Side-chain replacements in a minibinder against an anti-sigma factor antagonist

The target was an anti-sigma factor antagonist from Eubacteriales.

Target sequence: MTLDITFKHENQVLTIYLKGELDHHAVSKIKDTIDLQLVRAPVKKLVLDLGEVSFMDSSGIGLIVGRYNRIRSLGGTMAIKNPGGNLLKILKMSGIDKLMKIS

Starting binder sequence: NPILRAFGNEDGPPNEAQARAAVELLRWVVAFMKAENGGLTDDWRRFALRFARSELEKFSDFPEQAAQFRSIRAEVEQ

Structure prediction before any mutation:
Amino acid sequence: MTLDITFKHENQVLTIYLKGELDHHAVSKIKDTIDLQLVRAPVKKLVLDLGEVSFMDSSGIGLIVGRYNRIRSLGGTMAIKNPGGNLLKILKMSGIDKLMKIS
Amino acid sequence: NPILRAFGNEDGPPNEAQARAAVELLRWVVAFMKAENGGLTDDWRRFALRFARSELEKFSDFPEQAAQFRSIRAEVEQ
Repeated sequence: MTLDITFKHENQVLTIYLKGELDHHAVSKIKDTIDLQLVRAPVKKLVLDLGEVSFMDSSGIGLIVGRYNRIRSLGGTMAIKNPGGNLLKILKMSGIDKLMKIS
Repeated sequence: NPILRAFGNEDGPPNEAQARAAVELLRWVVAFMKAENGGLTDDWRRFALRFARSELEKFSDFPEQAAQFRSIRAEVEQ
């Protein structure tokens, strides 16, 4: 696996830290882990921290949109933090910046 | 946005609408970076090559889009 995942859940804010490359192999392996975290305890805000993500393709877009739909169905919100310059361009070109805050 | 629509339903196997959207996203990335920088930087070239490789692996069963990814890869390598 070329992607490491860790998380922090405090005050109903779930923060997911990703490190490595977010391709279709990585997405397939981490989806269930994230979804489990969303149902274990109340989450008002999901934060995806991309500060150590070096690569993302269309599969990464799918992960983000899918988790956005899931957290919204639970009444929560989503945000992205710390994308690198290349990733920020991809996020904007895909329209994700119209769905959630990217800081 | 067609890209968000194509990737909003992540259930099931890859489909041709997703393959088409991925080609368009990569074309957009390459065209935008060329326009913004007056050509591809080495950093963006490496990114685009990795992107094309990843999408070729995922969408190999879609010969039209696979050919398009190979064409973009060849353009970027120049």

Every structure and binding outcome described here came from computation, and none was measured.

We began with the starting binder as the reference, and when S54A/E55A was made in it, predicted binding went down sharply. Both positions lay in the binder's third helix. S54 had rested against target F55 and hydrogen-bonded to target D57, while E55 had hydrogen-bonded to target S58. A54 merely leaned on D57, and A55 made no lasting contact. The loss of polar contacts may have mattered, but this round could not divide the blame between the replacements.

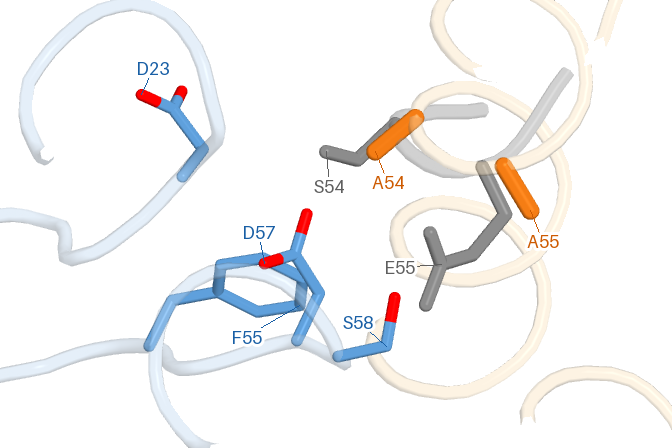
S54A/E55A, with old side chains in gray, new ones in orange, and target D23, F55, D57 and S58 in blue. Only one of the repeated predictions is pictured each time, with dashes for its possible hydrogen bonds; some don't hold up in repeat predictions, and the text doesn't count them.

In round two, modelled engagement of the target by the E10I/E55N variant waned greatly. E10, in a binder loop, had touched target K31 and formed a salt bridge with target R67. Isoleucine, having no charge to offer, settled against target G62 and L63 instead, while binder N55 only grazed target S58. Either replacement, or the combination, could have been responsible, and neither was kept.

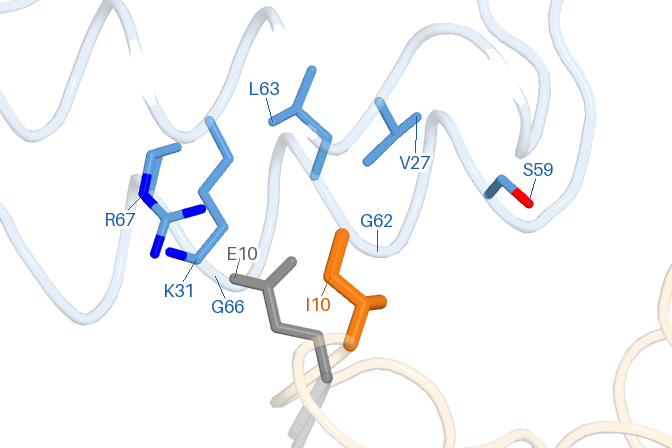
E10I near target K31, G62, L63 and R67.

When F32Y/S54A was applied, predicted binding stayed about flat, and the reference stood. In the binder's second helix, tyrosine lay against target K89 and M93 just as phenylalanine had. A54 again gave up the hydrogen bond to target D57, which suggested that this bond was dispensable, at least with binder E55 still present.

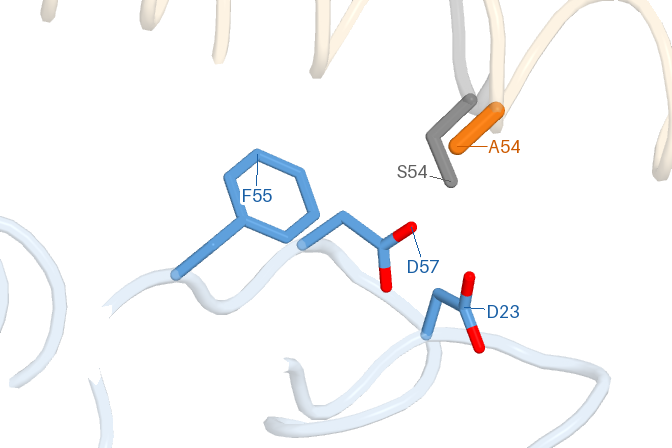
S54A beside target D23, F55 and D57.

For S54I, the model reported severely impaired binding. Isoleucine kept the contact with target F55 but lost the hydrogen bond to target D57, and farther away binder W28 came off target M93. Since alanine had just shed the same bond at no apparent cost, the likelier trouble was a bulky, branched side chain in a place suited to a small one.

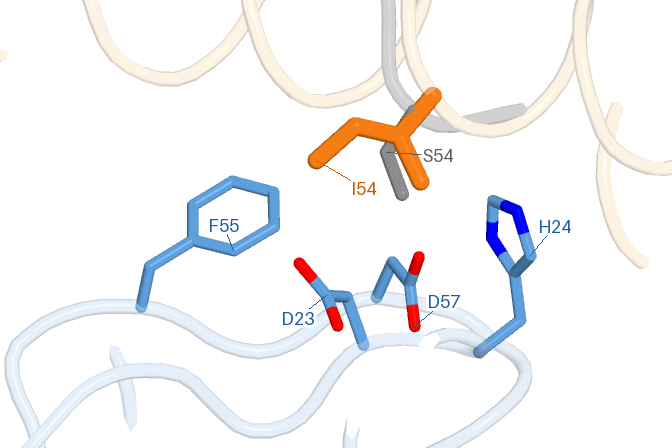
S54I among target D23, H24, F55 and D57.

Round five modified the binder through E55D, and its predicted affinity held steady. The shorter acid still hydrogen-bonded to target S58 and still sat near the like charge of target D57, though it no longer reached the S58 backbone. Elsewhere, binder L25 gained contact with target M93 and S94, while binder L4 left S94. These shifts brought no net advantage, so glutamate stayed.

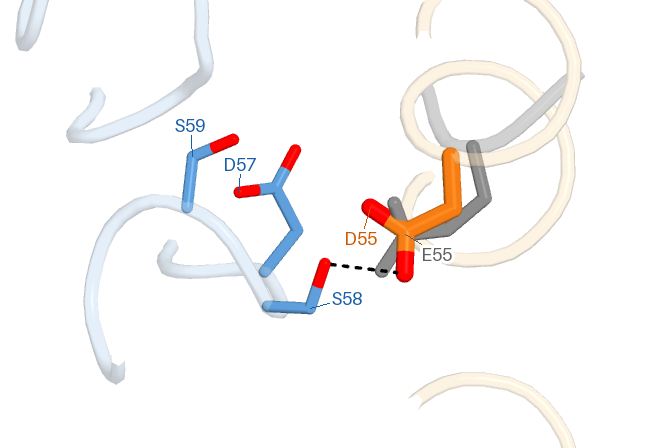
E55D with target D57, S58 and S59.

When E55S was introduced, the computed verdict was essentially no change. Serine made no lasting contact with the target, so the hydrogen bonds to target S58 went, but so did the negative charge beside target D57. One reading was that attraction and repulsion had roughly cancelled. The loss of binder E55's contacts alone thus seemed unable to explain the large drops in the first two rounds.

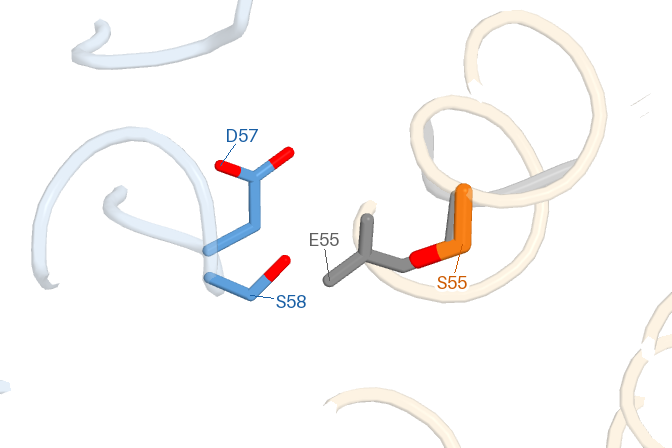
E55S next to target D57 and S58.

When W28R was made in the second helix, predicted binding went up, and this variant became the reference. Tryptophan had simply lain against target M93. Arginine preserved that contact and added a hydrogen bond to the M93 backbone. Binder L4 also reached target I96, and binder L25 met target S58 and M93, although binder M33 and E36 let go of target K89. The gain could have come from the new bond, or from removing a large ring and letting the neighbors settle.

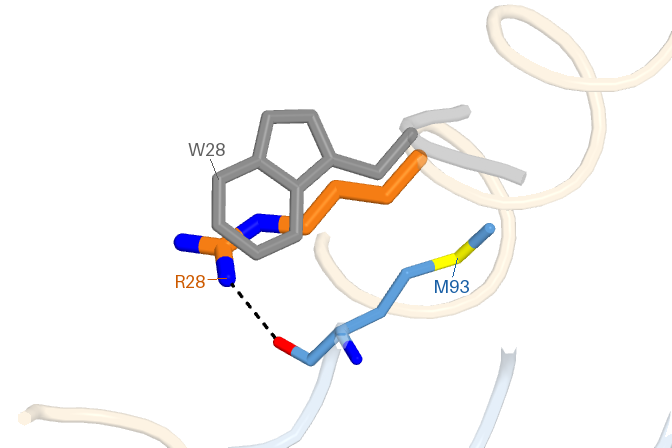
W28R beside target M93.

In round eight, predicted engagement by the R50H variant persisted about unchanged. From the third helix, R50 had formed salt bridges with target E21 and D23 while resting on target F55. Histidine kept touching E21 and F55 without the bridges. Those charge pairs apparently contributed little on balance, as often happens when water competes for them. The reference kept its arginine.

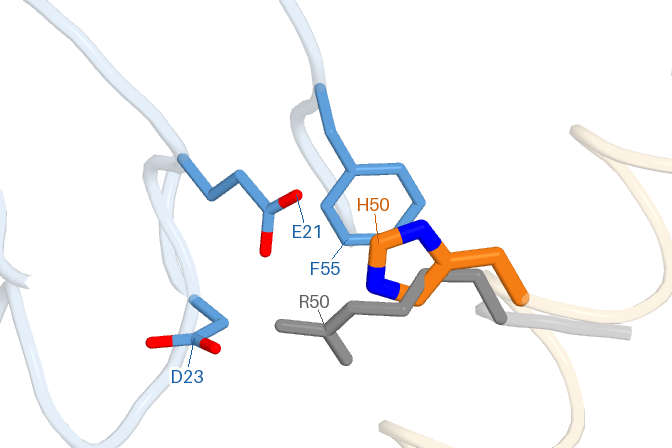
R50H with target E21, D23 and F55.

With L25Q applied to the binder, computed binding went down steeply. L25, in the second helix, had nestled against target S58, M93 and S94, and glutamine exchanged all that for a hydrogen bond to S94. Binder I3 and L4 lost contacts too, as did R28 with the target M93 backbone. I took this to mean that the patch needed a nonpolar side chain, since a hydrogen bond may not repay the cost of taking an amide out of water.

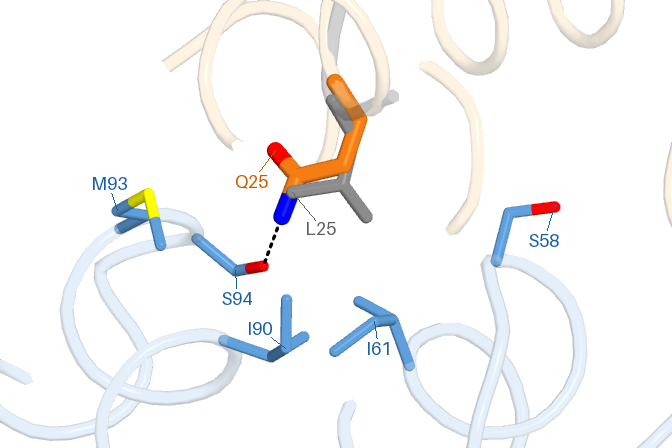
L25Q among target S58, I61, I90, M93 and S94.

The model's output for V29I/F32A was largely unaltered binding. Within the second helix, the larger I29 sat firmly on target I90 and M93, which valine had only brushed, while the smaller A32 kept M93 and lost target K89. Binder M33 and E36 regained their hold on K89. Gains may have offset losses, but the replacements were not separated, and neither was carried forward.

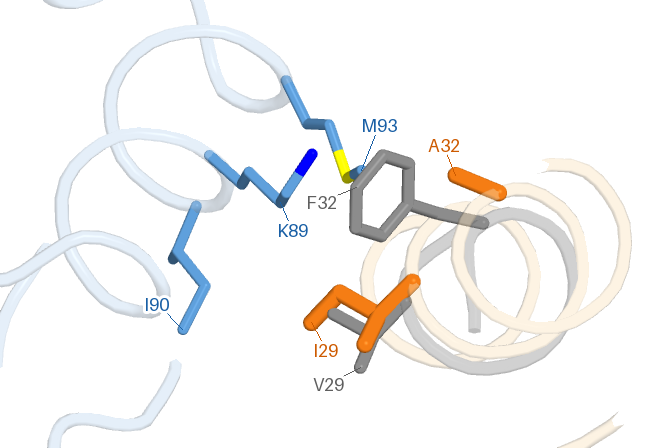
V29I/F32A facing target K89, I90 and M93.

Next the binder was modified through F32D/F51K, and its predicted affinity fell. D32 formed a salt bridge with target K89 and still touched target M93. In the third helix, K51 lay against target F55 and I90, where phenylalanine had met target F55 and D57. Both replacements put a charge in place of an aromatic ring beside nonpolar target residues, a plausible cost that could not be assigned to either alone.

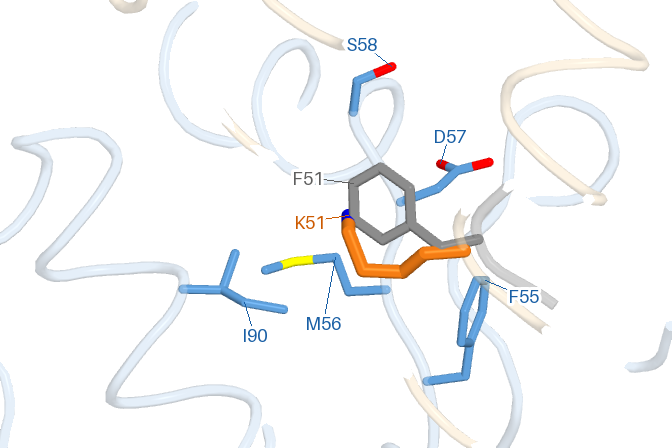
F51K near target F55, M56, D57 and I90.

Once K58L was introduced, the predicted verdict was no real change. This third-helix lysine had touched target H24 and hydrogen-bonded to target S59, and leucine retained only the H24 contact. A hydrocarbon side chain seemed sufficient there, but it offered no improvement, so lysine remained.

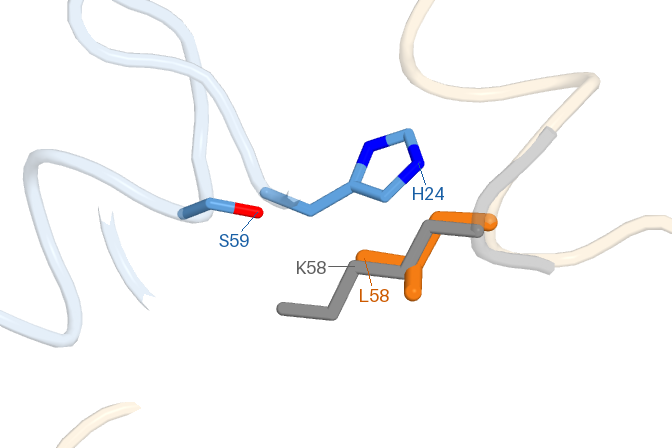
K58L beside target H24 and S59.

When R28N was made in round thirteen, predicted binding more or less stayed put. Asparagine scarcely reached target M93 and lacked arginine's hydrogen bond to its backbone. That changed how the earlier W28R result looked: if a short polar residue served about as well, the benefit had probably come more from removing tryptophan than from any bond arginine made. The reference retained R28.

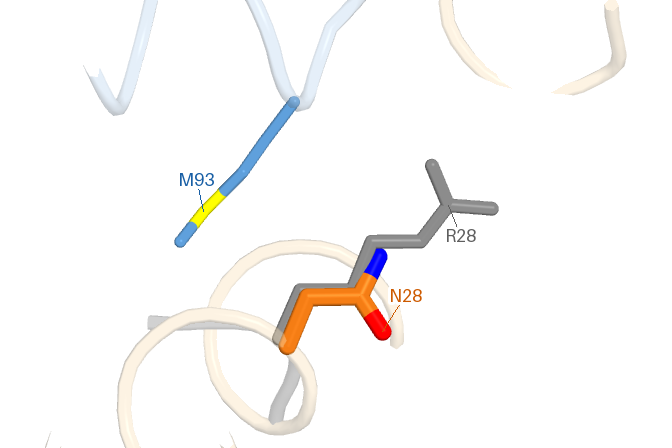
R28N next to target M93.

Modelled engagement of the target by the F7L/E10D variant intensified, and both replacements entered the reference. In the first helix, F7 had lain on target S58 and G62, whereas leucine met S58 and the nonpolar target I61. In the loop, E10 had by now been bridging to target K31 and R67; aspartate kept the R67 salt bridge and made a backbone hydrogen bond with K31. Binder L4 also gained target V65. The first helix may have seated better, although neither replacement could claim the credit alone.

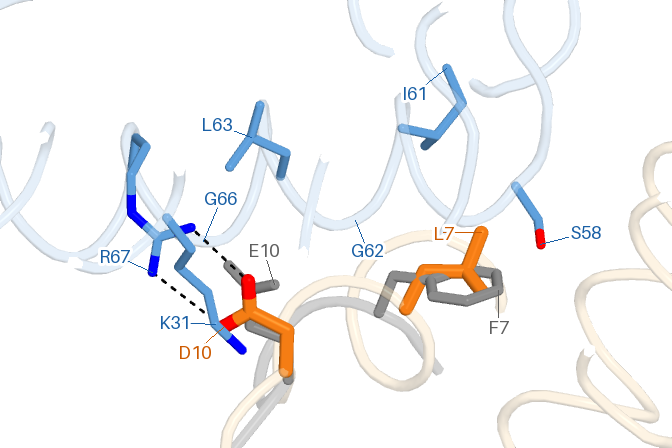
F7L/E10D with target K31, S58, I61, G62 and R67.

When W44Q was applied in the third helix, predicted binding went up, giving a new reference. Tryptophan had pressed against target N86 and K89, and glutamine only skimmed them. Meanwhile binder M33 reached N86, and binder D10 gained a salt bridge with target K31. The lighter contact at position 44 did not itself explain the gain. Perhaps a large ring had suited these polar neighbors poorly, or had kept M33 away.

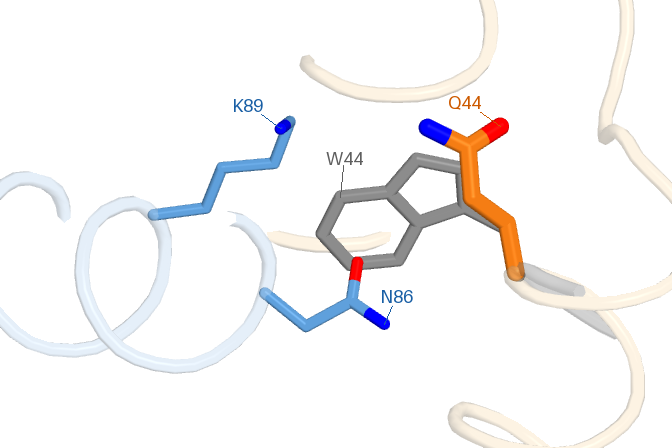
W44Q beside target N86 and K89.

For E57Q, the model returned practically unaltered binding, and the reference stayed. Binder E57, in the third helix, had touched and hydrogen-bonded to target H25, while glutamine found no stable partner. Here was another polar contact that looked useful in the structure yet appeared to add little.

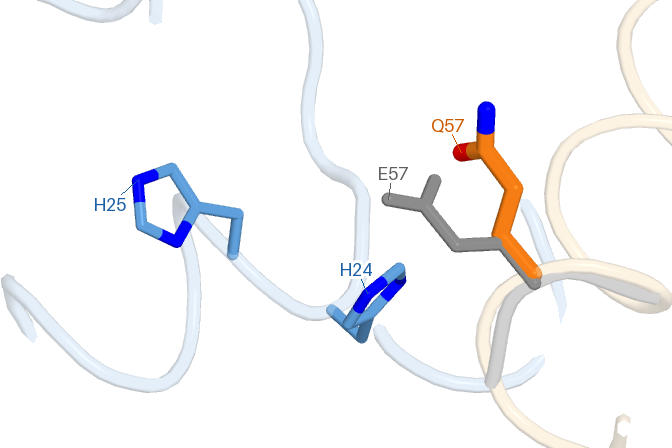
E57Q near target H24 and H25.

Round seventeen changed the binder through L4M/F51Y, and its expected affinity held about steady. In the first helix, methionine covered target V65, G95, I96 and L99 as leucine had, missing only target S94. Binder Y51 matched phenylalanine's contacts with target F55, D57 and I90. Each replacement preserved the general character of its side chain, which probably explained the tolerance. Neither was adopted.

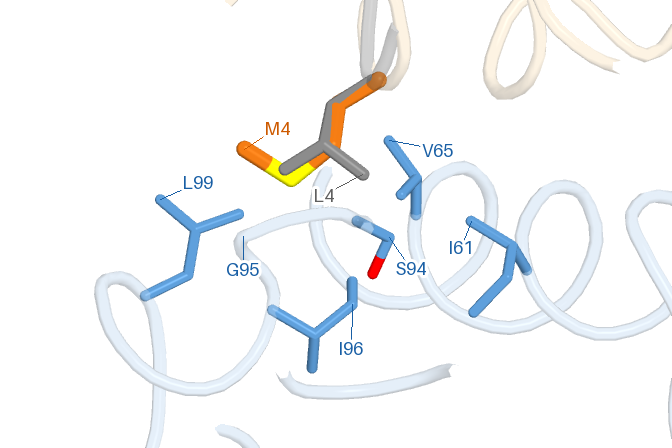
L4M among target V65, S94, G95, I96 and L99.

With D10H/F32Y introduced, the computed verdict was little or no change, and the reference stood. Histidine touched target K31 but gave up the salt bridges to K31 and target R67, along with the backbone hydrogen bond. Binder Y32 again rested on target K89 and M93. A negative charge at binder position 10 therefore seemed optional, at least in this pairing.

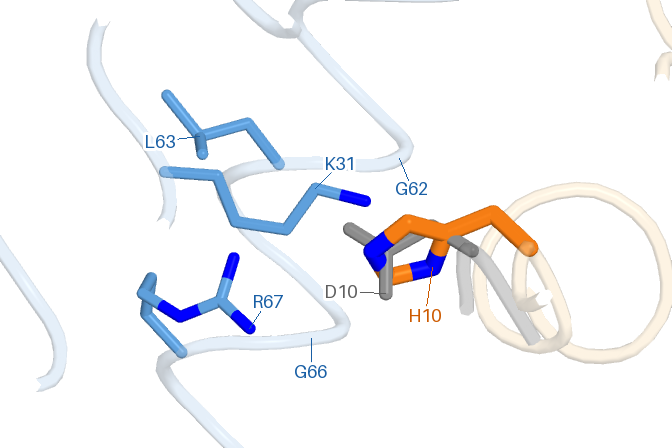
D10H near target K31, G62, L63 and R67.

When F51Y was made by itself, predicted binding stayed roughly where it was. The ring lay on target F55, D57 and I90 with or without the hydroxyl, which agreed with round seventeen and suggested that the shared aromatic surface was what counted. Phenylalanine was retained.

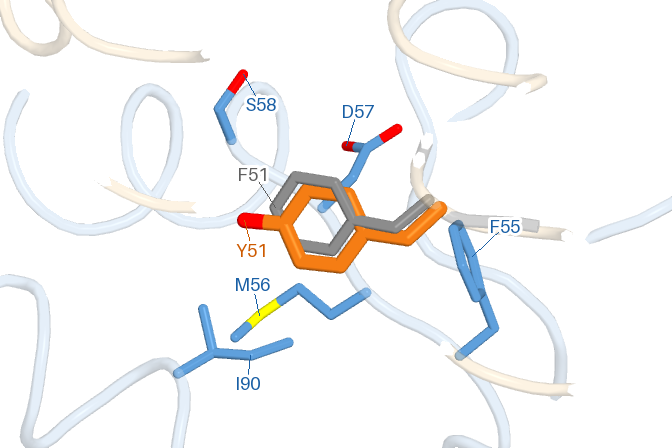
F51Y with target F55, M56, D57 and I90.

The best design overall was therefore the reference from round fifteen, carrying F7L/E10D/W28R/W44Q. It was predicted to bind far better than the starting binder, and its interface was modelled with confidence.

Final binder sequence: NPILRALGNDDGPPNEAQARAAVELLRRVVAFMKAENGGLTDDQRRFALRFARSELEKFSDFPEQAAQFRSIRAEVEQ

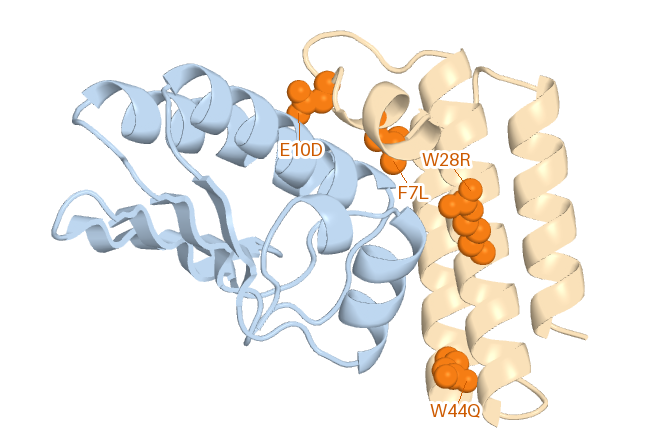
The whole final complex, with the target in pale blue, the binder in pale orange, and the F7L/E10D/W28R/W44Q side chains as orange spheres.

So what did this target want from a binder? The predictions favored a nonpolar face spread across three helices. Binder L4 and L7 covered the patch around target I61, V65, I96 and L99. Binder L25, V29 and F32 gathered around target M93, and binder F47 and F51 lay over target F55 and I90. The clearest evidence was for leucine at 25, whereas F47 was never varied. Methionine at 4 and tyrosine at 32 or 51 were tolerated.

Around that face, the predictions favored a small side chain at binder position 54 and polar residues in place of tryptophan, with arginine or asparagine at 28 and glutamine at 44. Leucine at 7 and aspartate at 10 were favored as a pair. The salt bridges and hydrogen bonds from binder positions 10, 50, 55, 57 and 58 each appeared negotiable.

The things to avoid in the binder, by these same predictions, were a polar residue such as glutamine at 25, branched bulk at 54, and charges at 32 and 51 together. S54A/E55A and E10I/E55N also fared badly, a warning that polar contacts which seemed dispensable one position at a time might not be dispensable together.